# Side-chain replacements in a nanobody against Listeria acyl carrier protein

The target was acyl carrier protein from Listeria: MDNLKGQQVFLTLKEFIVDIIGEDVAEFIEIAPSSRFVQDLEMDSIQIVVFAEKVKKEYDMSTKFVGWISKKSMRKIMNMTVGDVVEFIVHKQ

The starting nanobody, numbered sequentially along its chain, was: EVQLVESGGGLVQPGGSLRLSCAASGRIESIRFMGWFRQAPGQEREFVALITWKRGVADYSDSAKGRFTISRDNAKNTVYLQMNSLKPEDTGVYFCAALGKSLSEKNYWGQGTQVTVSS

The predicted pose of the binder on its target:
Amino acid sequence: MDNLKGQQVFLTLKEFIVDIIGEDVAEFIEIAPSSRFVQDLEMDSIQIVVFAEKVKKEYDMSTKFVGWISKKSMRKIMNMTVGDVVEFIVHKQ
Amino acid sequence: EVQLVESGGGLVQPGGSLRLSCAASGRIESIRFMGWFRQAPGQEREFVALITWKRGVADYSDSAKGRFTISRDNAKNTVYLQMNSLKPEDTGVYFCAALGKSLSEKNYWGQGTQVTVSS
């Protein structure tokens, strides 16, 4: 049920994003797997840290998530999408 | 255990509307999402819509966007699917789903309600 697990994780992350950016902002912005945190959702560094903390707590990924991020180039981090995080969570080892 | 009771299916002409309901009972505190999947004869069960129980954040399949609306009534532990502009392709058995917080937790399914869109 990879498709079902992906949908569950995506909706969890979407709910975190709505919590962080606010319902008023969320009404005017599309939150989809292709949405980039920085360029599309316009999240600042503080909001991204809050998001990362929510992910770590929800999926018990304290060291795995940070390790995964630290291996990426700065360009890849700037272009990271919600779907990239979904795939990481679903496939975590 | 969580029990799901669906209602609201039926026969409708193309362009018509239906409203599906799904009431949840039992240990509902473990449920994070509720929603709808459908299955046409000879097809795999496909995603239609999901909603988060806490904030009401929704997501839809491409075929449902703009035509279907999922909503919740937490006081009644009930989720609804308002289906407008129905097409013959929407024909199938619609299953209510209740999905847990953890990816390893059990998911619950209703028995299904038939939706038939035909002239």

All structures and binding effects described here were computed, not measured.

Mutant 1. Phe33 to Tyr, Gly56 to Ala and Leu103 to Met were together predicted to diminish binding greatly against the starting design, the first reference. There, Phe33 in CDR1 lay against target Gln8 and Leu11, Gly56 in CDR2 grazed target Glu15, and Leu103 in CDR3 rested on target Lys5, Gln8 and Val9. The mutant had no reliable modelled placement, so no single replacement could be blamed.

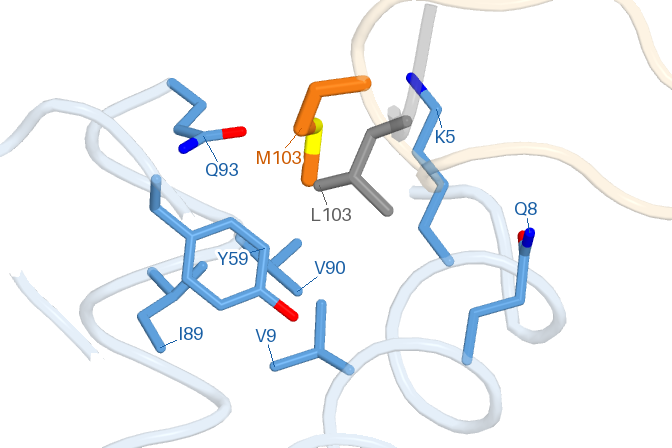
Leu103 to Met near target Lys5, Gln8 and Val9, with the old side chain gray, the new one orange and target residues blue. These views use one predicted model apiece and draw its polar contacts as dashes; the text follows the consensus of the predictions, so the two can differ.

Mutant 2. Combining Arg32 to Tyr, Phe33 to Leu and Asp59 to Ser was predicted to diminish binding sharply. Arg32 had touched target Thr12 and formed a salt bridge with target Glu15, which neutral tyrosine could not reproduce. Leucine removed the ring beside target Leu11, and serine shortened the CDR2 side chain that met target Phe10. No dependable complex emerged to distinguish these effects.

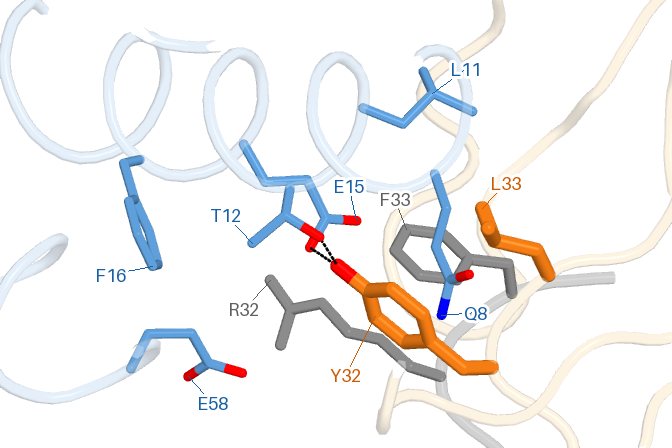
Arg32 to Tyr and Phe33 to Leu beside target Gln8, Leu11, Thr12 and Glu15.

Mutant 3. With Leu50 to Val, Lys101 to Ser, Leu103 to Trp and Asn107 to Thr, the prediction was greatly diminished binding. Leu50 had contacted target Leu11, Lys101 had reached target Glu58, and Asn107 had skimmed target Leu4 and Gln8. Shortening the first two, or fitting bulky tryptophan near target Val9, may have been costly, but the mutant's position was too uncertain to tell.

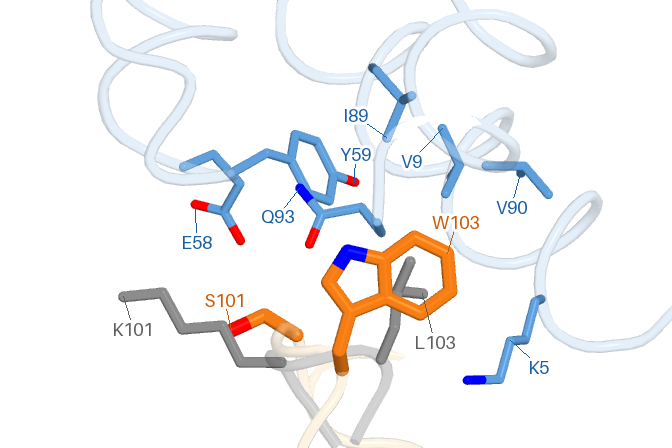
Leu103 to Trp and Lys101 to Ser near target Val9, Glu58 and Tyr59.

Mutant 4. Arg32 to Trp, Thr52 to Ser and Asn107 to Phe were predicted to diminish binding severely. Thr52 in CDR2 had rested on target Leu11 and hydrogen-bonded to target Glu15. Serine kept the hydroxyl but lacked the methyl group, while large rings replaced polar side chains at the other positions. Without a trustworthy modelled complex, the cause stayed open.

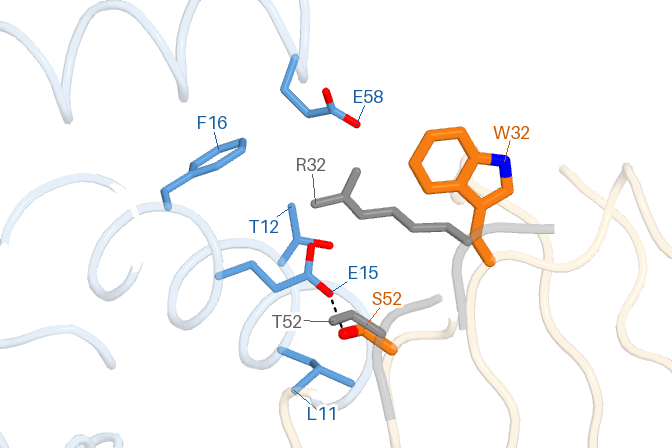
Thr52 to Ser and Arg32 to Trp near target Leu11, Thr12 and Glu15.

Mutant 5. Pairing Arg55 to Asn with Leu99 to Val gave a large predicted fall in binding. Arg55 in CDR2 had formed salt bridges with target Asp19 and Glu23, and Leu99 in CDR3 had covered target Leu4 and Gln8. Asparagine gave up charge and valine gave up nonpolar reach, though either explanation was tentative because the mutant found no clear position.

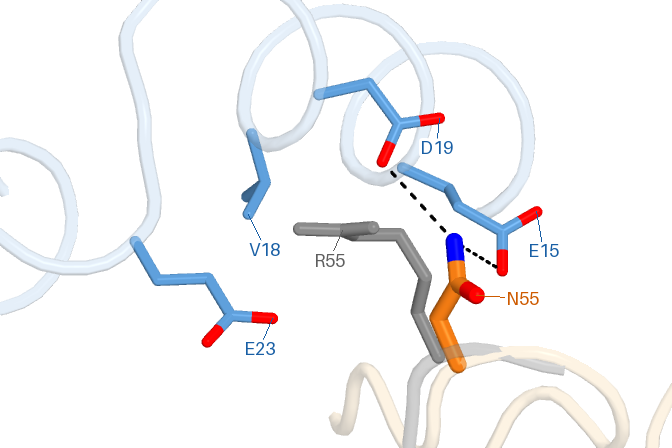
Arg55 to Asn beside target Glu15, Val18, Asp19 and Glu23.

Mutant 6. Phe33 to Ser, Gly56 to Arg, Val57 to Leu and Leu103 to Met were predicted to diminish binding heavily. Val57 in CDR2 had nestled against target Lys14, Glu15 and Val18. Enlarging it and its glycine neighbour might have crowded the target helix, while serine offered little to cover target Leu11. The model could not place the mutant reliably.

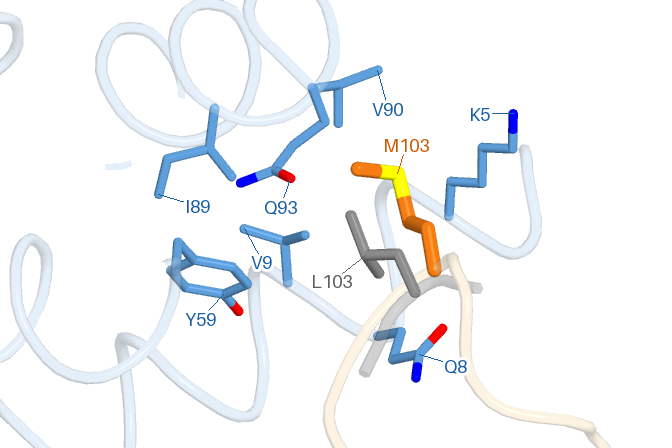
Leu103 to Met among target Lys5, Gln8, Val9 and Tyr59.

Mutant 7. Glu29 to Ser, Phe33 to Gln, Leu99 to Ile and Ser102 to Arg were predicted to boost binding, and this mutant became the reference. Gln33 kept the ring's contacts with target Gln8 and Leu11, and added hydrogen bonds to target Thr12 and the Gln8 backbone. An amide plausibly suited this partly polar patch, although its contribution was not isolated. Ile99 preserved leucine's contacts, Arg102 only brushed target Gln8, and Ser29 made no lasting contact. Elsewhere, binder Leu50 shifted from target Leu11 to Gln7, binder Asn107 settled against target Leu4, and binder Arg32 lost its bridge to target Glu15.

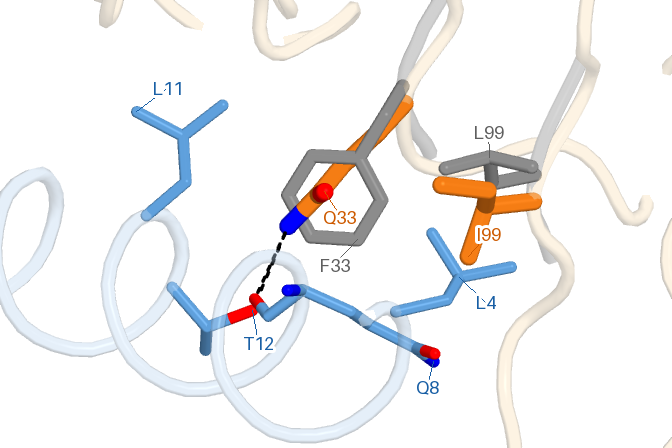
Phe33 to Gln and Leu99 to Ile against target Leu4, Gln8, Leu11 and Thr12.

Mutant 8. Arg55 to Ser with Lys106 to Glu was predicted to diminish binding greatly relative to the new reference. Serine could not keep the salt bridges to target Asp19 and Glu23. Lys106 in CDR3 had no persistent target contact, but reversing its charge could have altered the loop or repelled acidic target residues. No convincing complex was obtained.

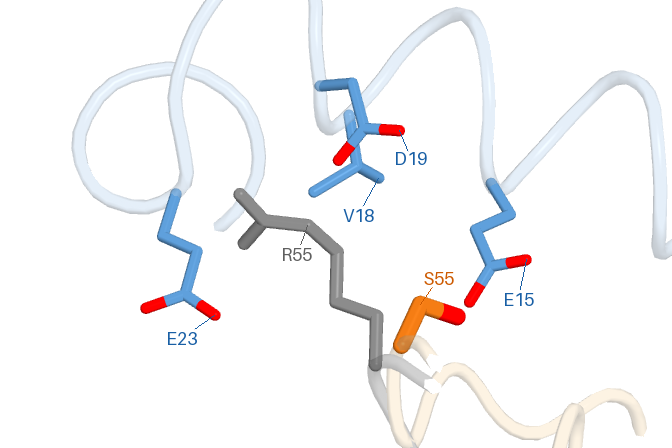
Arg55 to Ser, overlaid on the reference pose, near target Glu15, Asp19 and Glu23.

Mutant 9. For Arg32 to Asn, Ile51 to Leu, Val57 to Asn and Leu103 to Val, predicted binding diminished steeply. In this reference, Arg32 bridged to target Glu58, Ile51 grazed target Leu11, and Leu103 lay against target Gln8, Val9, Tyr59 and Gln93. The replacements removed a charge, put a polar group by target Val18 and shortened a nonpolar contact. Which mattered was unclear, as the placement was unresolved.

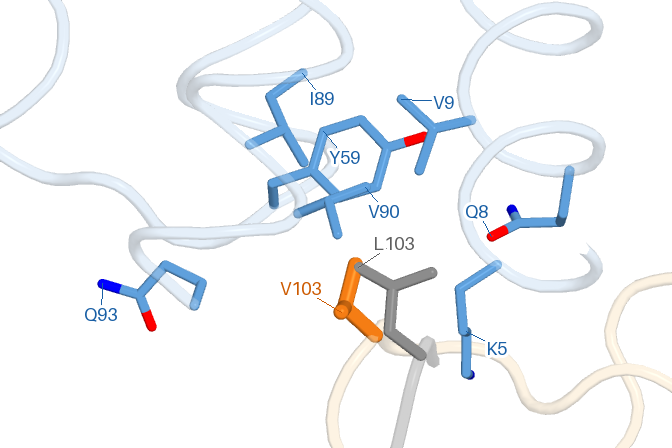
Leu103 to Val near target Gln8, Val9, Tyr59 and Gln93.

Mutant 10. Val57 to Pro, Gly100 to Arg and Leu103 to Val were predicted to diminish binding by a wide margin. Proline restricted the backbone where valine had met target Lys14, Glu15 and Val18, and arginine added bulk where Gly100 had skimmed target Gln8. Either change could have distorted a loop, but there was no reliable complex to inspect.

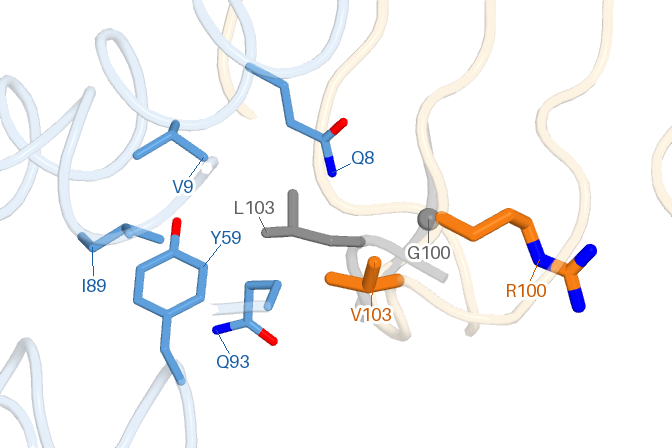
Leu103 to Val and Gly100 to Arg, overlaid on the reference pose, near target Gln8, Val9 and Tyr59.

Mutant 11. Trp53 to Leu, Lys101 to Arg and Asn107 to Ala were predicted to boost binding greatly, and all were carried into the next reference. Lys101 had only brushed target Glu58, and the broader arginine also lightly touched target Gln8 and Lys57. Position 53 had no sustained contact either way, and Ala107 touched target Leu4 less than asparagine had. Framework Lys65 gained a salt bridge with target Glu30. These modest changes did not readily explain so large an effect.

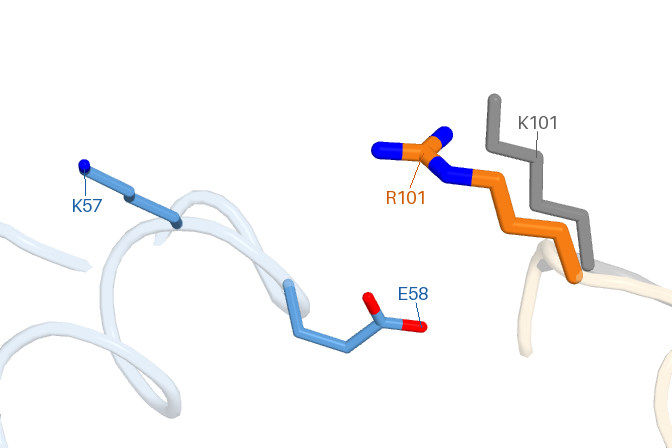
Lys101 to Arg beside target Lys57 and Glu58.

Mutant 12. Together, Thr52 to Ile, Arg55 to Pro and Leu103 to Met were predicted to diminish binding substantially. Ile52 and Pro55 still touched target Glu15 but no longer hydrogen-bonded to it, and the bridges to target Asp19 and Glu23 vanished. Binder Val57 also left target Val18. Met103 lost target Gln8 but reached Ile89 and Val90 and made a backbone hydrogen bond with Lys5. New salt bridges, from binder Arg32 to target Glu15 and binder Asp59 to target Lys14, apparently did not compensate.

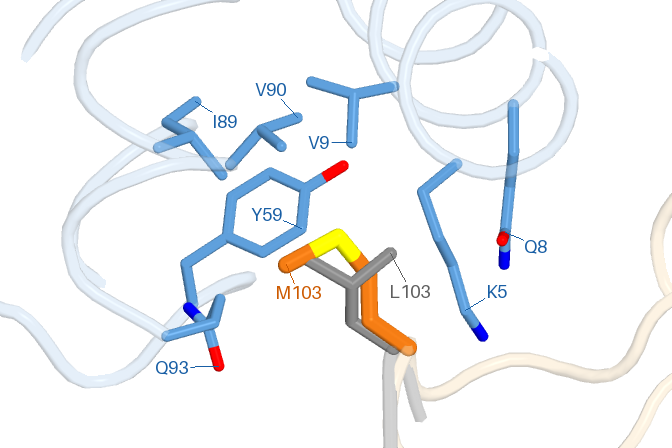
Leu103 to Met near target Lys5, Val9, Tyr59, Ile89 and Val90.

Mutant 13. Thr52 to Arg, Asp59 to Glu, Gly100 to Gln and Arg101 to Glu brought a large predicted decline in binding. A long arginine may have fitted poorly where threonine had sat against target Leu11 and Glu15, and Glu101 put a negative charge near target Glu58. Crowding and repulsion remained conjectures, since the mutant lacked a credible placement.

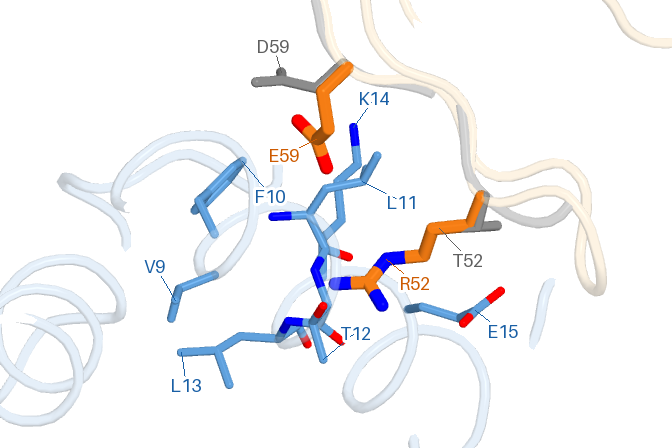
Thr52 to Arg and Asp59 to Glu, overlaid on the reference pose, by target Phe10, Leu11, Lys14 and Glu15.

Mutant 14. Gln33 to Leu, Arg55 to Val and Gly56 to Asn were predicted to diminish binding drastically. Leucine could not make glutamine's hydrogen bonds to target Gln8 and Thr12, and valine offered no polar side chain to the acidic patch around target Glu15. The model settled on no firm arrangement, leaving these explanations untested.

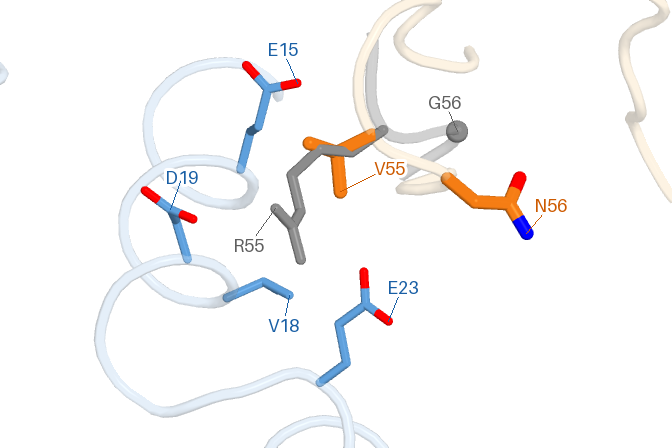
Arg55 to Val and Gly56 to Asn near target Glu15, Asp19 and Glu23.

Mutant 15. With Gln33 to Ser and Lys54 to Asn, binding was predicted to diminish greatly. Ser33 lost the hydrogen bonds to target Gln8 and Thr12 and only grazed Leu11, whereas position 54 brushed target Glu15 before and after. Binder Arg32 picked up target Thr12 and Glu15, but binder Val57 left target Val18 and binder Leu103 left target Gln8. Serine was probably too short, although the replacement at 54 also removed a charge.

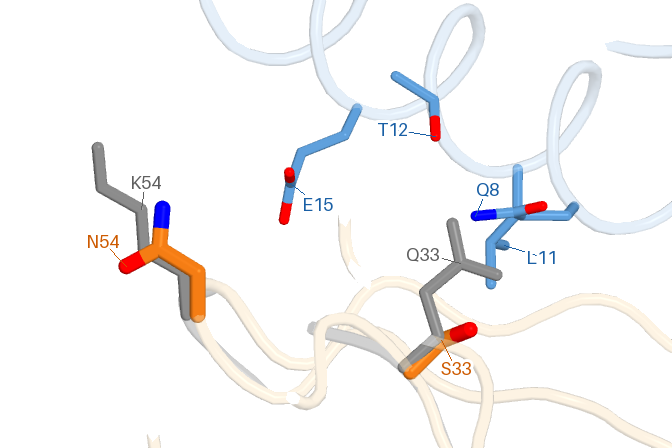
Gln33 to Ser and Lys54 to Asn near target Gln8, Leu11, Thr12 and Glu15.

Mutant 16. Asp59 to Glu, Ile99 to Asn and Gly100 to Tyr were predicted to diminish binding strongly. Glu59 stayed on target Phe10 and gained a salt bridge with Lys14, while Tyr100 made a backbone hydrogen bond with target Gln8. However, polar Asn99 lost target Leu4, binder Val57 left target Val18, and binder Lys65 lost its bridge to target Glu30. The lost contacts may have outweighed the new polar ones.

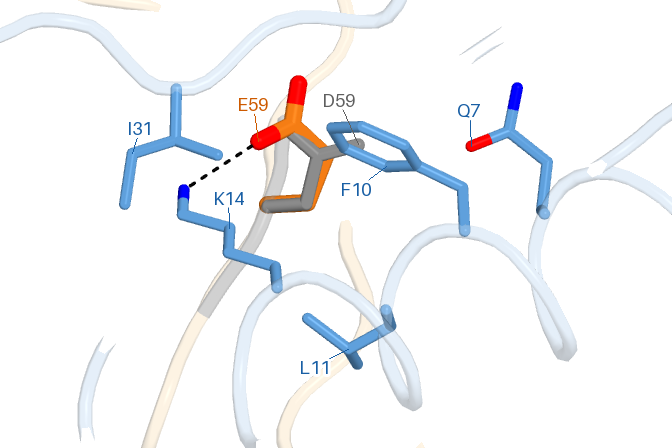
Asp59 to Glu beside target Phe10, Leu11 and Lys14.

Mutant 17. Thr52 to Ala with Arg55 to Ser was predicted to boost binding, and both were kept. Ala52 still rested on target Leu11 and Glu15, and Ser55 hydrogen-bonded to Glu15 as threonine no longer could. The bridges to target Asp19 and Glu23 disappeared, while binder Asp59 gained one with target Lys14. Smaller side chains perhaps let CDR2 sit more comfortably on the helix. Ser55 had also appeared in mutant 8, so its effect seemed to depend on the accompanying replacements.

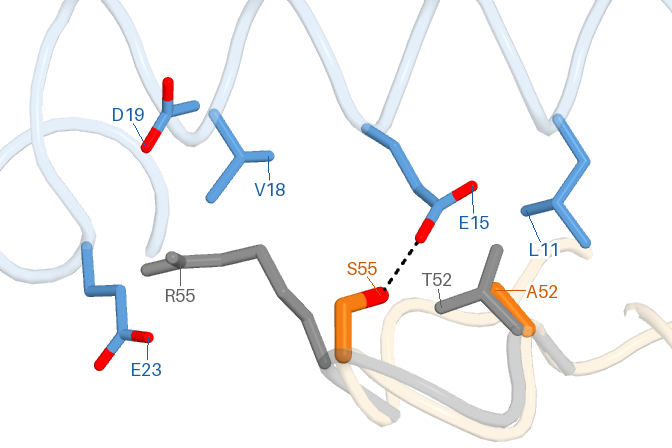
Arg55 to Ser and Thr52 to Ala near target Leu11, Glu15, Asp19 and Glu23.

The best design, predicted to bind far better than the start, combined the replacements of mutants 7, 11 and 17: EVQLVESGGGLVQPGGSLRLSCAASGRISSIRQMGWFRQAPGQEREFVALIALKSGVADYSDSAKGRFTISRDNAKNTVYLQMNSLKPEDTGVYFCAAIGRRLSEKAYWGQGTQVTVSS

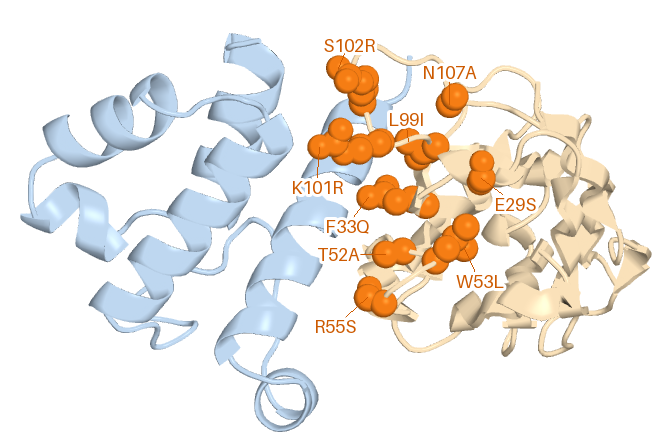
The final complex, with the target pale blue, the binder pale orange and side chains that differ from the start as orange spheres.

The predictions favored a binder that covered the target helix from Leu4 to Val18 with nonpolar side chains and well-placed hydrogen bonds. Framework Phe37 and Trp109 joined Ile99 on target Leu4, Phe47 and Leu50 met target Gln7, Val57 covered target Val18, and Leu103 lay on target Val9 and Tyr59. Binder position 33 favored glutamine, long enough to touch target Leu11 and able to bond to target Gln8 and Thr12. Small Ala52 and Ser55 together suited target Glu15. Binder Asp59, Lys65 and Arg101 formed salt bridges with target Lys14, Glu30 and Glu58, respectively, whereas bridges to target Asp19 and Glu23 were dispensable.

The predictions disfavored combinations that shortened Gln33 or made it nonpolar, put bulk at binder position 52, a polar residue at 99 or an acid at 101, or replaced Gly56, Val57, Gly100 or Leu103. Because replacements always came in groups, these cautions applied most securely to the combinations tested.